# Designing a nanobody against a bacterial DUF4242 domain-containing protein

Target sequence: MAPMHTYMVDCDLPGMTREQLAGSQARIQRACEQAAARGDVVRYLRAIWVPVDGRVMYLFQAPDATAVEAVCRAAEVPFLRVVDAVDGNGL

Starting nanobody, numbered sequentially rather than by an antibody scheme: QVQLVESGGGLVQPGGSLRLSCAASGFISGFIIMGWYRQAPGKQRELVARFATEFFTTYADSVKGRFTISGDNAKNTVYLQMNSLKPEDTAVYYCNAKVRLSSSSGILQDYWGQGTQVTVSS

Here is the predicted structure of the unmutated complex.
Amino acid sequence: MAPMHTYMVDCDLPGMTREQLAGSQARIQRACEQAAARGDVVRYLRAIWVPVDGRVMYLFQAPDATAVEAVCRAAEVPFLRVVDAVDGNGL
Amino acid sequence: QVQLVESGGGLVQPGGSLRLSCAASGFISGFIIMGWYRQAPGKQRELVARFATEFFTTYADSVKGRFTISGDNAKNTVYLQMNSLKPEDTAVYYCNAKVRLSSSSGILQDYWGQGTQVTVSS
Repeated sequence: MAPMHTYMVDCDLPGMTREQLAGSQARIQRACEQAAARGDVVRYLRAIWVPVDGRVMYLFQAPDATAVEAVCRAAEVPFLRVVDAVDGNGL
Repeated sequence: QVQLVESGGGLVQPGGSLRLSCAASGFISGFIIMGWYRQAPGKQRELVARFATEFFTTYADSVKGRFTISGDNAKNTVYLQMNSLKPEDTAVYYCNAKVRLSSSSGILQDYWGQGTQVTVSS
């Protein structure tokens, strides 16, 4: 049984609108449900959006980064990187 | 290592239409973000449109409603449909592609085409 880790998905999406962000979150949630149906546990937590910089970071819990990448590709969320992260409140 | 081939420029009358295309070739290991920039004589290069996916497109205000960007991810190709062209749209149009180097670095490498001339005049 693989332990769950937190992942940050870093995206550079200048000009993104609130509607596009909301749509991306709905697609992510659907992709996570489809992954769960295949036995791949990927839990979406939240997004942090910095509109002035055109940056958005999506947070996940998953057993590895590959599972997160597959969800993001299925949700059509183009990303710069997927990196291991730690929630400072959980230290 | 990535080459961009633009096509579709030319001379057109005001109110006319043109369709630009740009194909990326070479080694591509990650997601591509593609787009079009333009530069008129004596002016700085400006963004026209950017395509990451059909859900993430961006337009300059000056072209919104007249230009449509679309892409074919299987072919690493982006298209710019330019309708209702105006003399102010006259410029060299450059294709840009941003290619991910690795999933862990967060670095995109920029590639530029040679440019294609669009001229709108009576």

All structures and binding effects described here are inferred by computation, not observed in experiments.

## CDR2 beside target R27 and E76

Which way does predicted affinity move with F31G+F55L? Downward. In the starting binder, F31 of CDR1 rests against target P78 and F79, while F55 of CDR2 lies against target R27 and E76 and hydrogen-bonds through its backbone to Q20. The variant has no reliable modelled position on the target. Losing both aromatic rings may remove too much contact surface, and the starting design remains the incumbent.

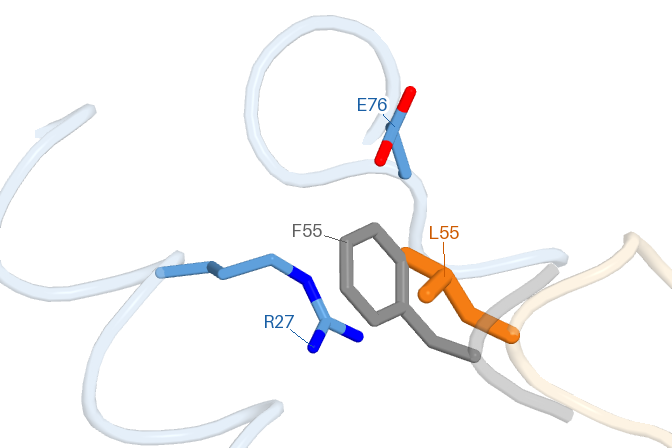
Binder F55L beside target R27 and E76, with the old side chain gray, the new one orange and target residues blue. Throughout, dashed lines are the polar contacts of just the one model drawn; the discussion ignores those that don't recur across predictions.

Could you say whether F55L+S105N is favourable for binding? It is predicted to be unfavourable. Binder S105, in CDR3, only grazes target R81, so this pair disturbs fewer established contacts. Even so, the complex is too uncertain to show what either new side chain does.

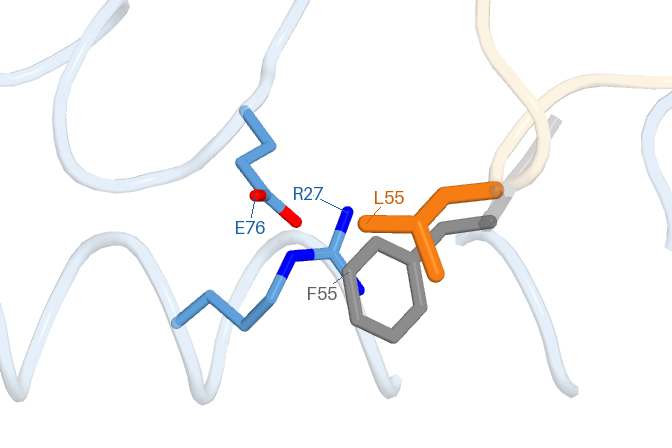
Binder F55L with target R27 and E76.

Does F31R+F55I weaken or strengthen the association? The prediction is that it weakens it. Arginine brings charge to the ring contact with target P78 and F79, and isoleucine replaces the flat surface against R27 with a branched one. Either could fit poorly, but no dependable arrangement emerges to tell us.

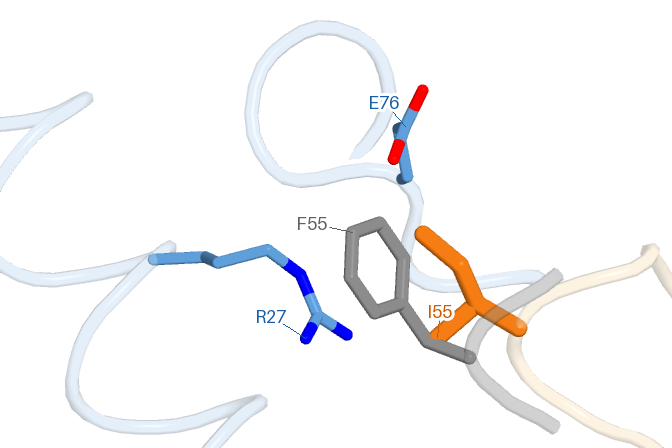
Binder F55I near target R27 and E76.

Does F55M+S104K leave binding unchanged? No, predicted binding goes down. Methionine is hydrophobic but flexible, and lysine puts a positive charge where binder S104 brushes the positive target R81. Placement is again uncertain. Each variant so far changes F55 along with something else, so none shows that the ring itself is essential.

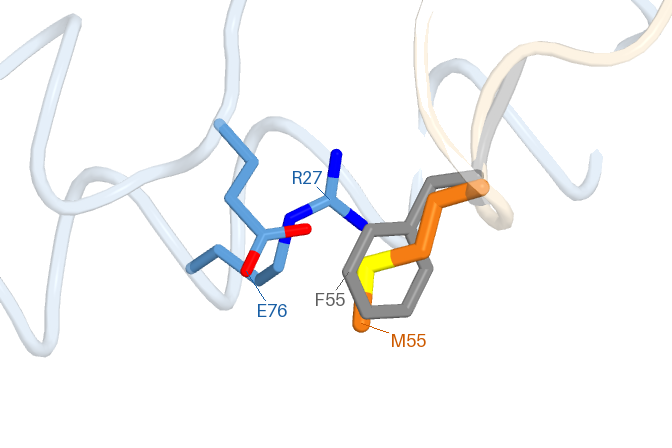
Binder F55M alongside target R27 and E76.

## The target loop leading to Q20

In which direction does I33S+T58N move affinity? Sharply upward, by prediction. In CDR2, binder T58 hydrogen-bonds to the backbone of target P14, whereas N58 sits against G15 and hydrogen-bonds to Q20. An amide can both donate and accept hydrogen bonds, which plausibly suits this polar spot.

In CDR1, S33 gives up isoleucine's faint contact with target D12, binder I32 gains contact with L80, and binder F31 leaves P78. The credit cannot be divided, and both substitutions enter the new incumbent.

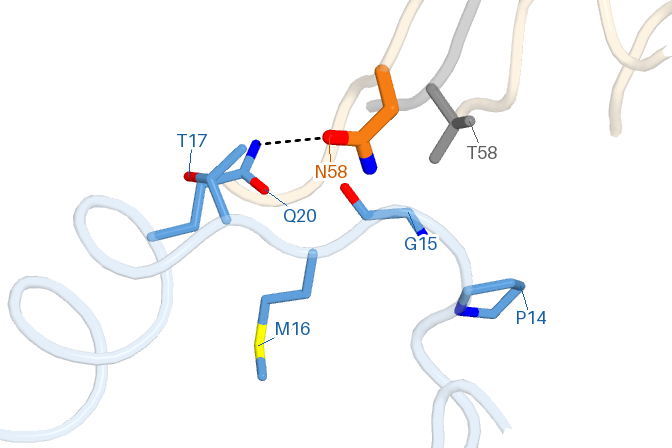
Binder T58N with target P14, G15, M16, T17 and Q20.

Is N58W+G106A a favourable change? No, it is predicted to be strongly unfavourable, and the binder has no convincing placement. Tryptophan replaces the small amide beside target G15 and Q20 with a bulky ring system. Alanine adds a methyl group where CDR3 skims target R55, L80 and R81. Crowding at either site is a reasonable guess, and the incumbent stays.

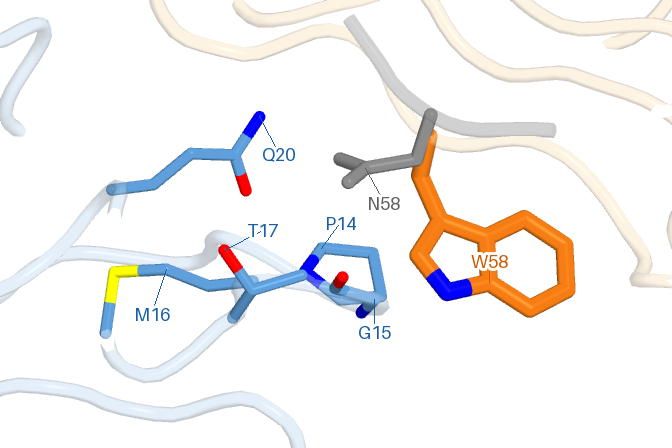
Binder N58W near target P14, G15, M16, T17 and Q20.

## Around target D12 and L80

Does E54P+L108V strengthen or weaken the association? It weakens it in the model. Binder E54 has no lasting target contact, and proline only brushes E76. In CDR3, L108 lies against target D12 and L80, while V108 just reaches L80.

The pose also shifts. Binder A52 and T53 gain contacts with target P78 and E76, but T57 and N58 lose their hydrogen bonds to Q20, and binder R100 approaches the like-charged R73. Proline's rigid backbone may be reshaping CDR2, though the pair does not isolate it.

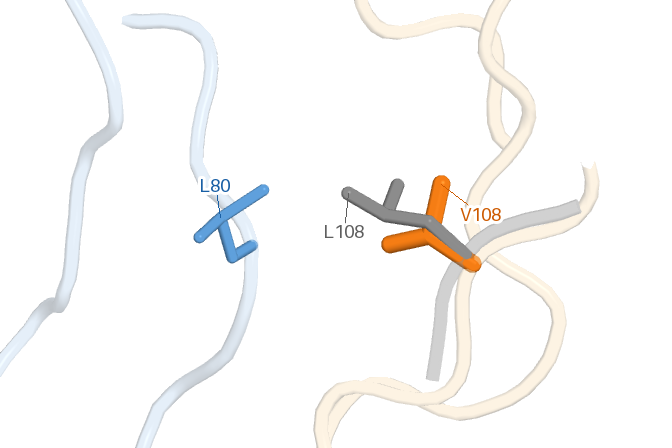
Binder L108V beside target L80, with the old binder laid onto the new pose.

Does binding stay the same with K98R+D110E? No, it is predicted to rise. In CDR3, K98 makes only glancing contact with target D12 and P14, but R98 forms a salt bridge with D12. Arginine's longer reach and broad charged tip suit a carboxylate. Binder position 110 has no persistent target contact before or after, so the bridge is the likelier explanation. Both substitutions are carried forward.

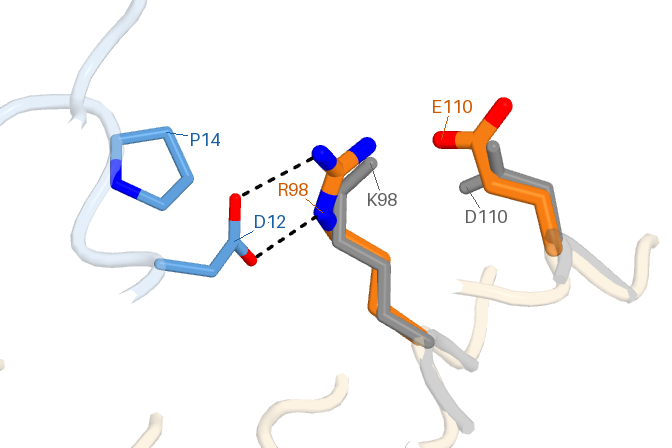
Binder K98R and D110E, shown with target D12 and P14.

Where does S104A+G106Y take predicted affinity? Downward. Binder A104 loses serine's light contact with target R81 and V83. Y106 lies against R81, but the backbone hydrogen bond from binder G106 to target R55 disappears. Glycine may permit a close backbone approach that a side chain hinders, which would also fit the variant containing G106A.

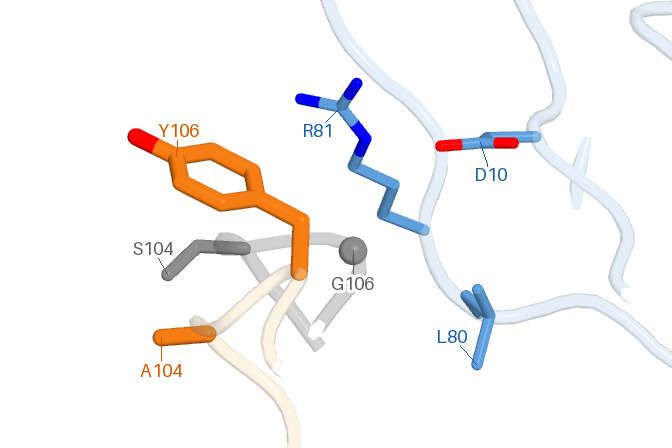
Binder G106Y and S104A with target D10, L80 and R81.

Would you call F55E+R100L favourable? The prediction says unfavourable. Binder E55 keeps the contacts of F55 and adds a salt bridge to target R27, but it also sits near the negative E76, which may offset that attraction. In CDR3, L100 still touches target L80 but cannot make arginine's hydrogen bond to the F79 backbone. A new salt bridge has to be weighed against everything that changes with it.

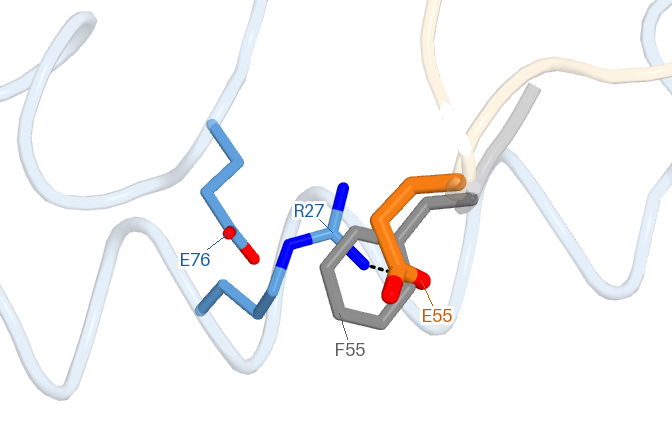
Binder F55E by target R27 and E76.

Does R98M+S105A weaken the association or strengthen it? It weakens it greatly, as modelled. Neutral M98 gives up the salt bridge to target D12 and settles against L80, while A105 loses a faint contact with R81. Binder A52 gains contact with target P78, but binder R100 no longer nestles against L80 and L108 leaves D12. The result supports the value of the bridge, although the serine substitution may contribute.

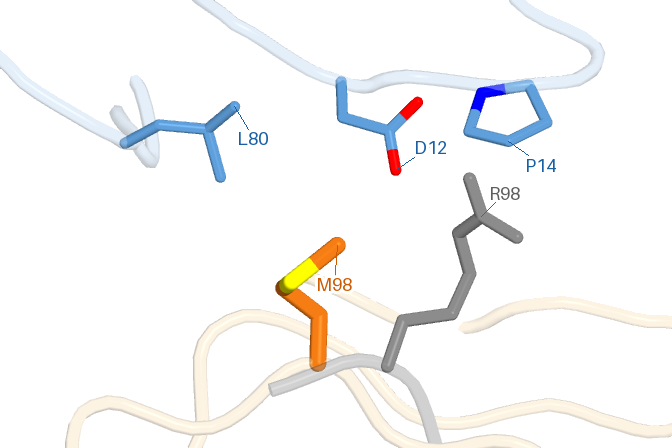
Binder R98M with target D12, P14 and L80.

## The patch formed by target L13, M16 and P78

Is binding unaffected by F56V+S104T? No, computed binding falls. In CDR2, F56 fits against target L13, M16, Q20 and P78, whereas valine only skims L13, Q20 and S24. It appears too short to fill this largely hydrophobic patch. Binder T104, like serine, stays in light contact near target R81. Elsewhere, binder I32 and T53 gain contacts, but L108 leaves target D12 and R100 nears the positive R73.

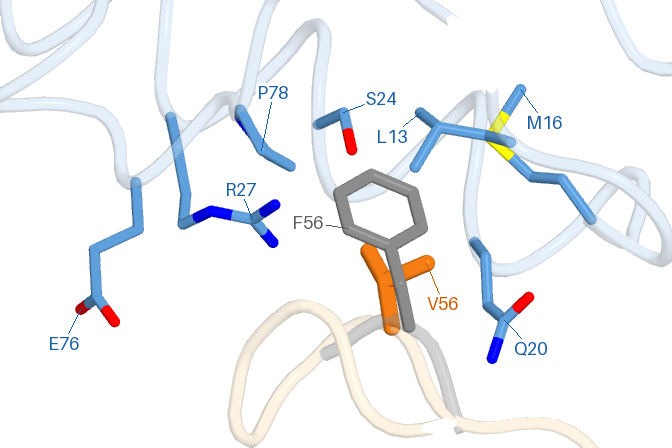
Binder F56V among target L13, M16, Q20, S24, R27, E76 and P78.

Which way does affinity go with F55L+F56L? Down, according to the model. Binder L56 retains target L13, Q20 and P78 but misses M16. L55 keeps the Q20 backbone bond and the R27 contact but loses E76, and binder R100 again approaches target R73. Both smaller residues tried at 56 lose M16, suggesting that the patch needs the reach of a full ring.

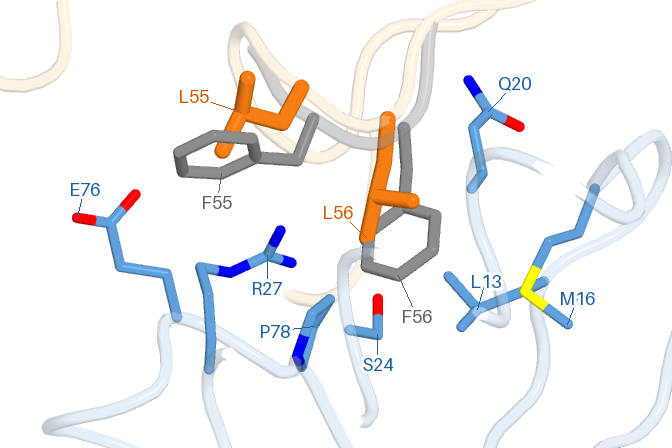
Binder F56L and F55L with target L13, M16, Q20, S24, R27, E76 and P78.

## Across the interface, from target P14 to R73

Could you tell whether F31I+S103R favours binding? Yes, it is predicted to. By now binder F31 has no regular contact with the target, and neither does I31. In CDR3, S103 grazes target L80 and R81, while R103 lies near R73, where like charges should repel. These contacts do not explain the gain. The variant becomes the incumbent.

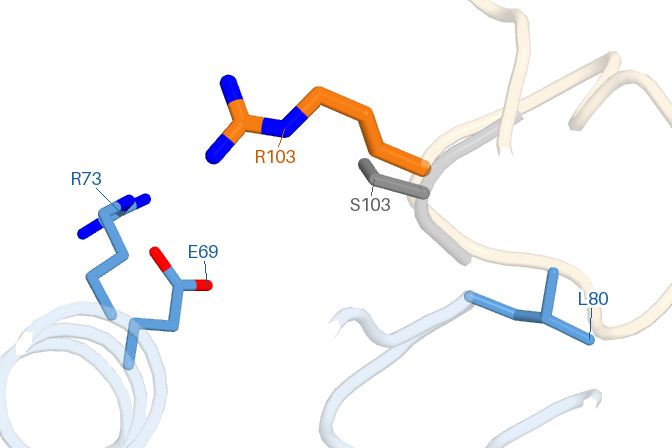
Binder S103R with target E69, R73 and L80.

Does R50E+R100K strengthen or weaken the association? The model has it much weaker. In CDR2, R50 rests against target P14, which glutamate hardly reaches. K100 preserves the contact with target L80 and the hydrogen bond to the F79 backbone, so suspicion falls mainly on the charge reversal at 50, in the neighbourhood of the acidic target D12.

Binder G106 also loses its bond to target R55. New contacts from binder R98 and S104, and the separation of R103 from target R73, evidently do not compensate.

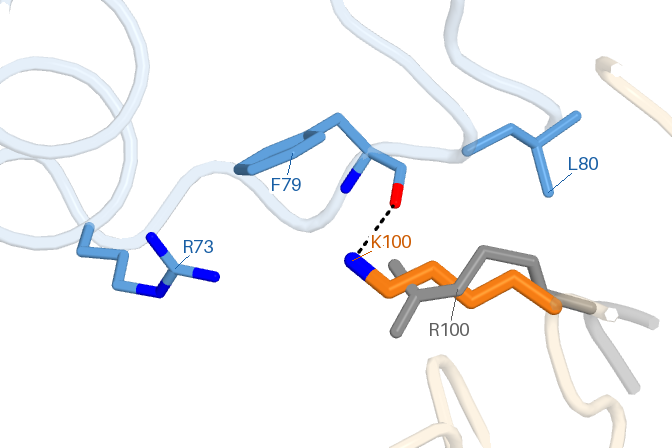
Binder R100K near target R73, F79 and L80.

Does F55L+L108V leave binding as it is? No, predicted binding goes up. Binder L55 keeps the backbone bond to target Q20 and the contacts with R27 and E76, and V108 keeps D12 and L80. Meanwhile binder I32 gains contact with target D12, R98 with P14, and the backbone of S104 bonds to R81.

The smaller side chains may let neighbouring residues settle closer. Both substitutions appeared earlier in losing variants, with other partners and on other backgrounds, so their value seems to depend on context. This pair joins the incumbent.

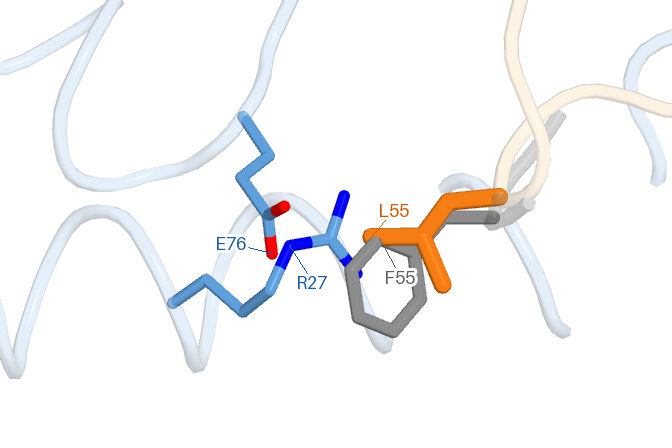
Binder F55L against target R27 and E76.

In which direction does R98Y+R103K shift affinity? Downward, in the prediction. Binder Y98 touches target D12 and L80 but loses arginine's salt bridge and its P14 contact. K103 no longer sits by target R73 and has no stable partner.

In the shifted pose, binder R50 bridges to D12 instead, and L47 and A52 gain contacts. However, binder I32 leaves D12, T57 loses its bond to Q20, and N58 loses its bond to the G15 backbone. A bridge from elsewhere does not seem to make up for these losses, and the incumbent stands.

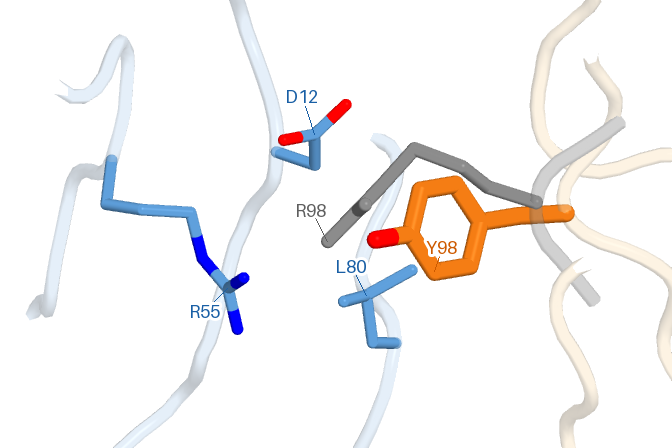
Binder R98Y with target D12, R55 and L80, the old binder laid onto the new pose.

## The whole interface

The best design carries F31I+I33S+F55L+T58N+K98R+S103R+L108V+D110E. It is predicted to bind far better than the starting nanobody, with a confidently modelled interface.

Its sequence is: QVQLVESGGGLVQPGGSLRLSCAASGFISGIISMGWYRQAPGKQRELVARFATELFTNYADSVKGRFTISGDNAKNTVYLQMNSLKPEDTAVYYCNARVRLSRSSGIVQEYWGQGTQVTVSS

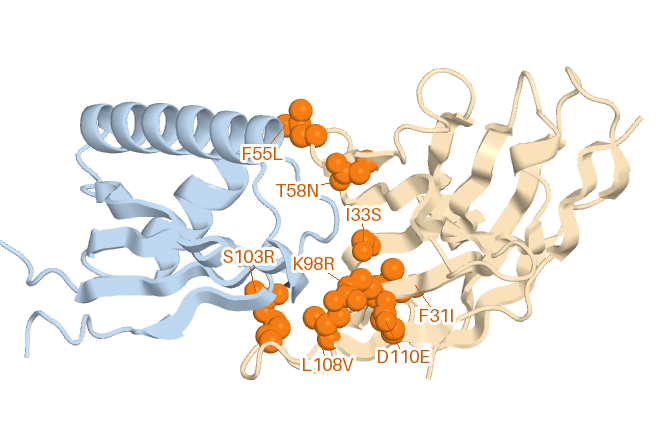
The final complex, with the target pale blue, the binder pale orange and the side chains that differ from the start as orange spheres.

In CDR2, the predictions favor a large aromatic at binder position 56 to cover target L13, M16 and P78, and a small amide at 58 beside G15 and Q20. The backbones of 55 and 57 also bond to Q20. Position 55 suits an uncharged side chain against target R27 and E76, either phenylalanine or, in the final setting, leucine. Binder R50 and T53 cover target P14 and P78.

In CDR3, they favor arginine at 98 to pair with target D12, and a long hydrogen-bond donor at 100 to reach the F79 backbone. Hydrophobic residues at 108 and at CDR1 position 32 lie against target D12 and L80, while glycine at 106 and serine at 104 offer backbone bonds to R55 and R81.

Since every substitution comes paired with another, the cautions are inferences too. The predictions argue against neutral residues at binder position 98, smaller ones at 56, bulk at 58 or 106, acids at 50 or 55, and changes that pull CDR2 away from its hydrogen bonds to target Q20.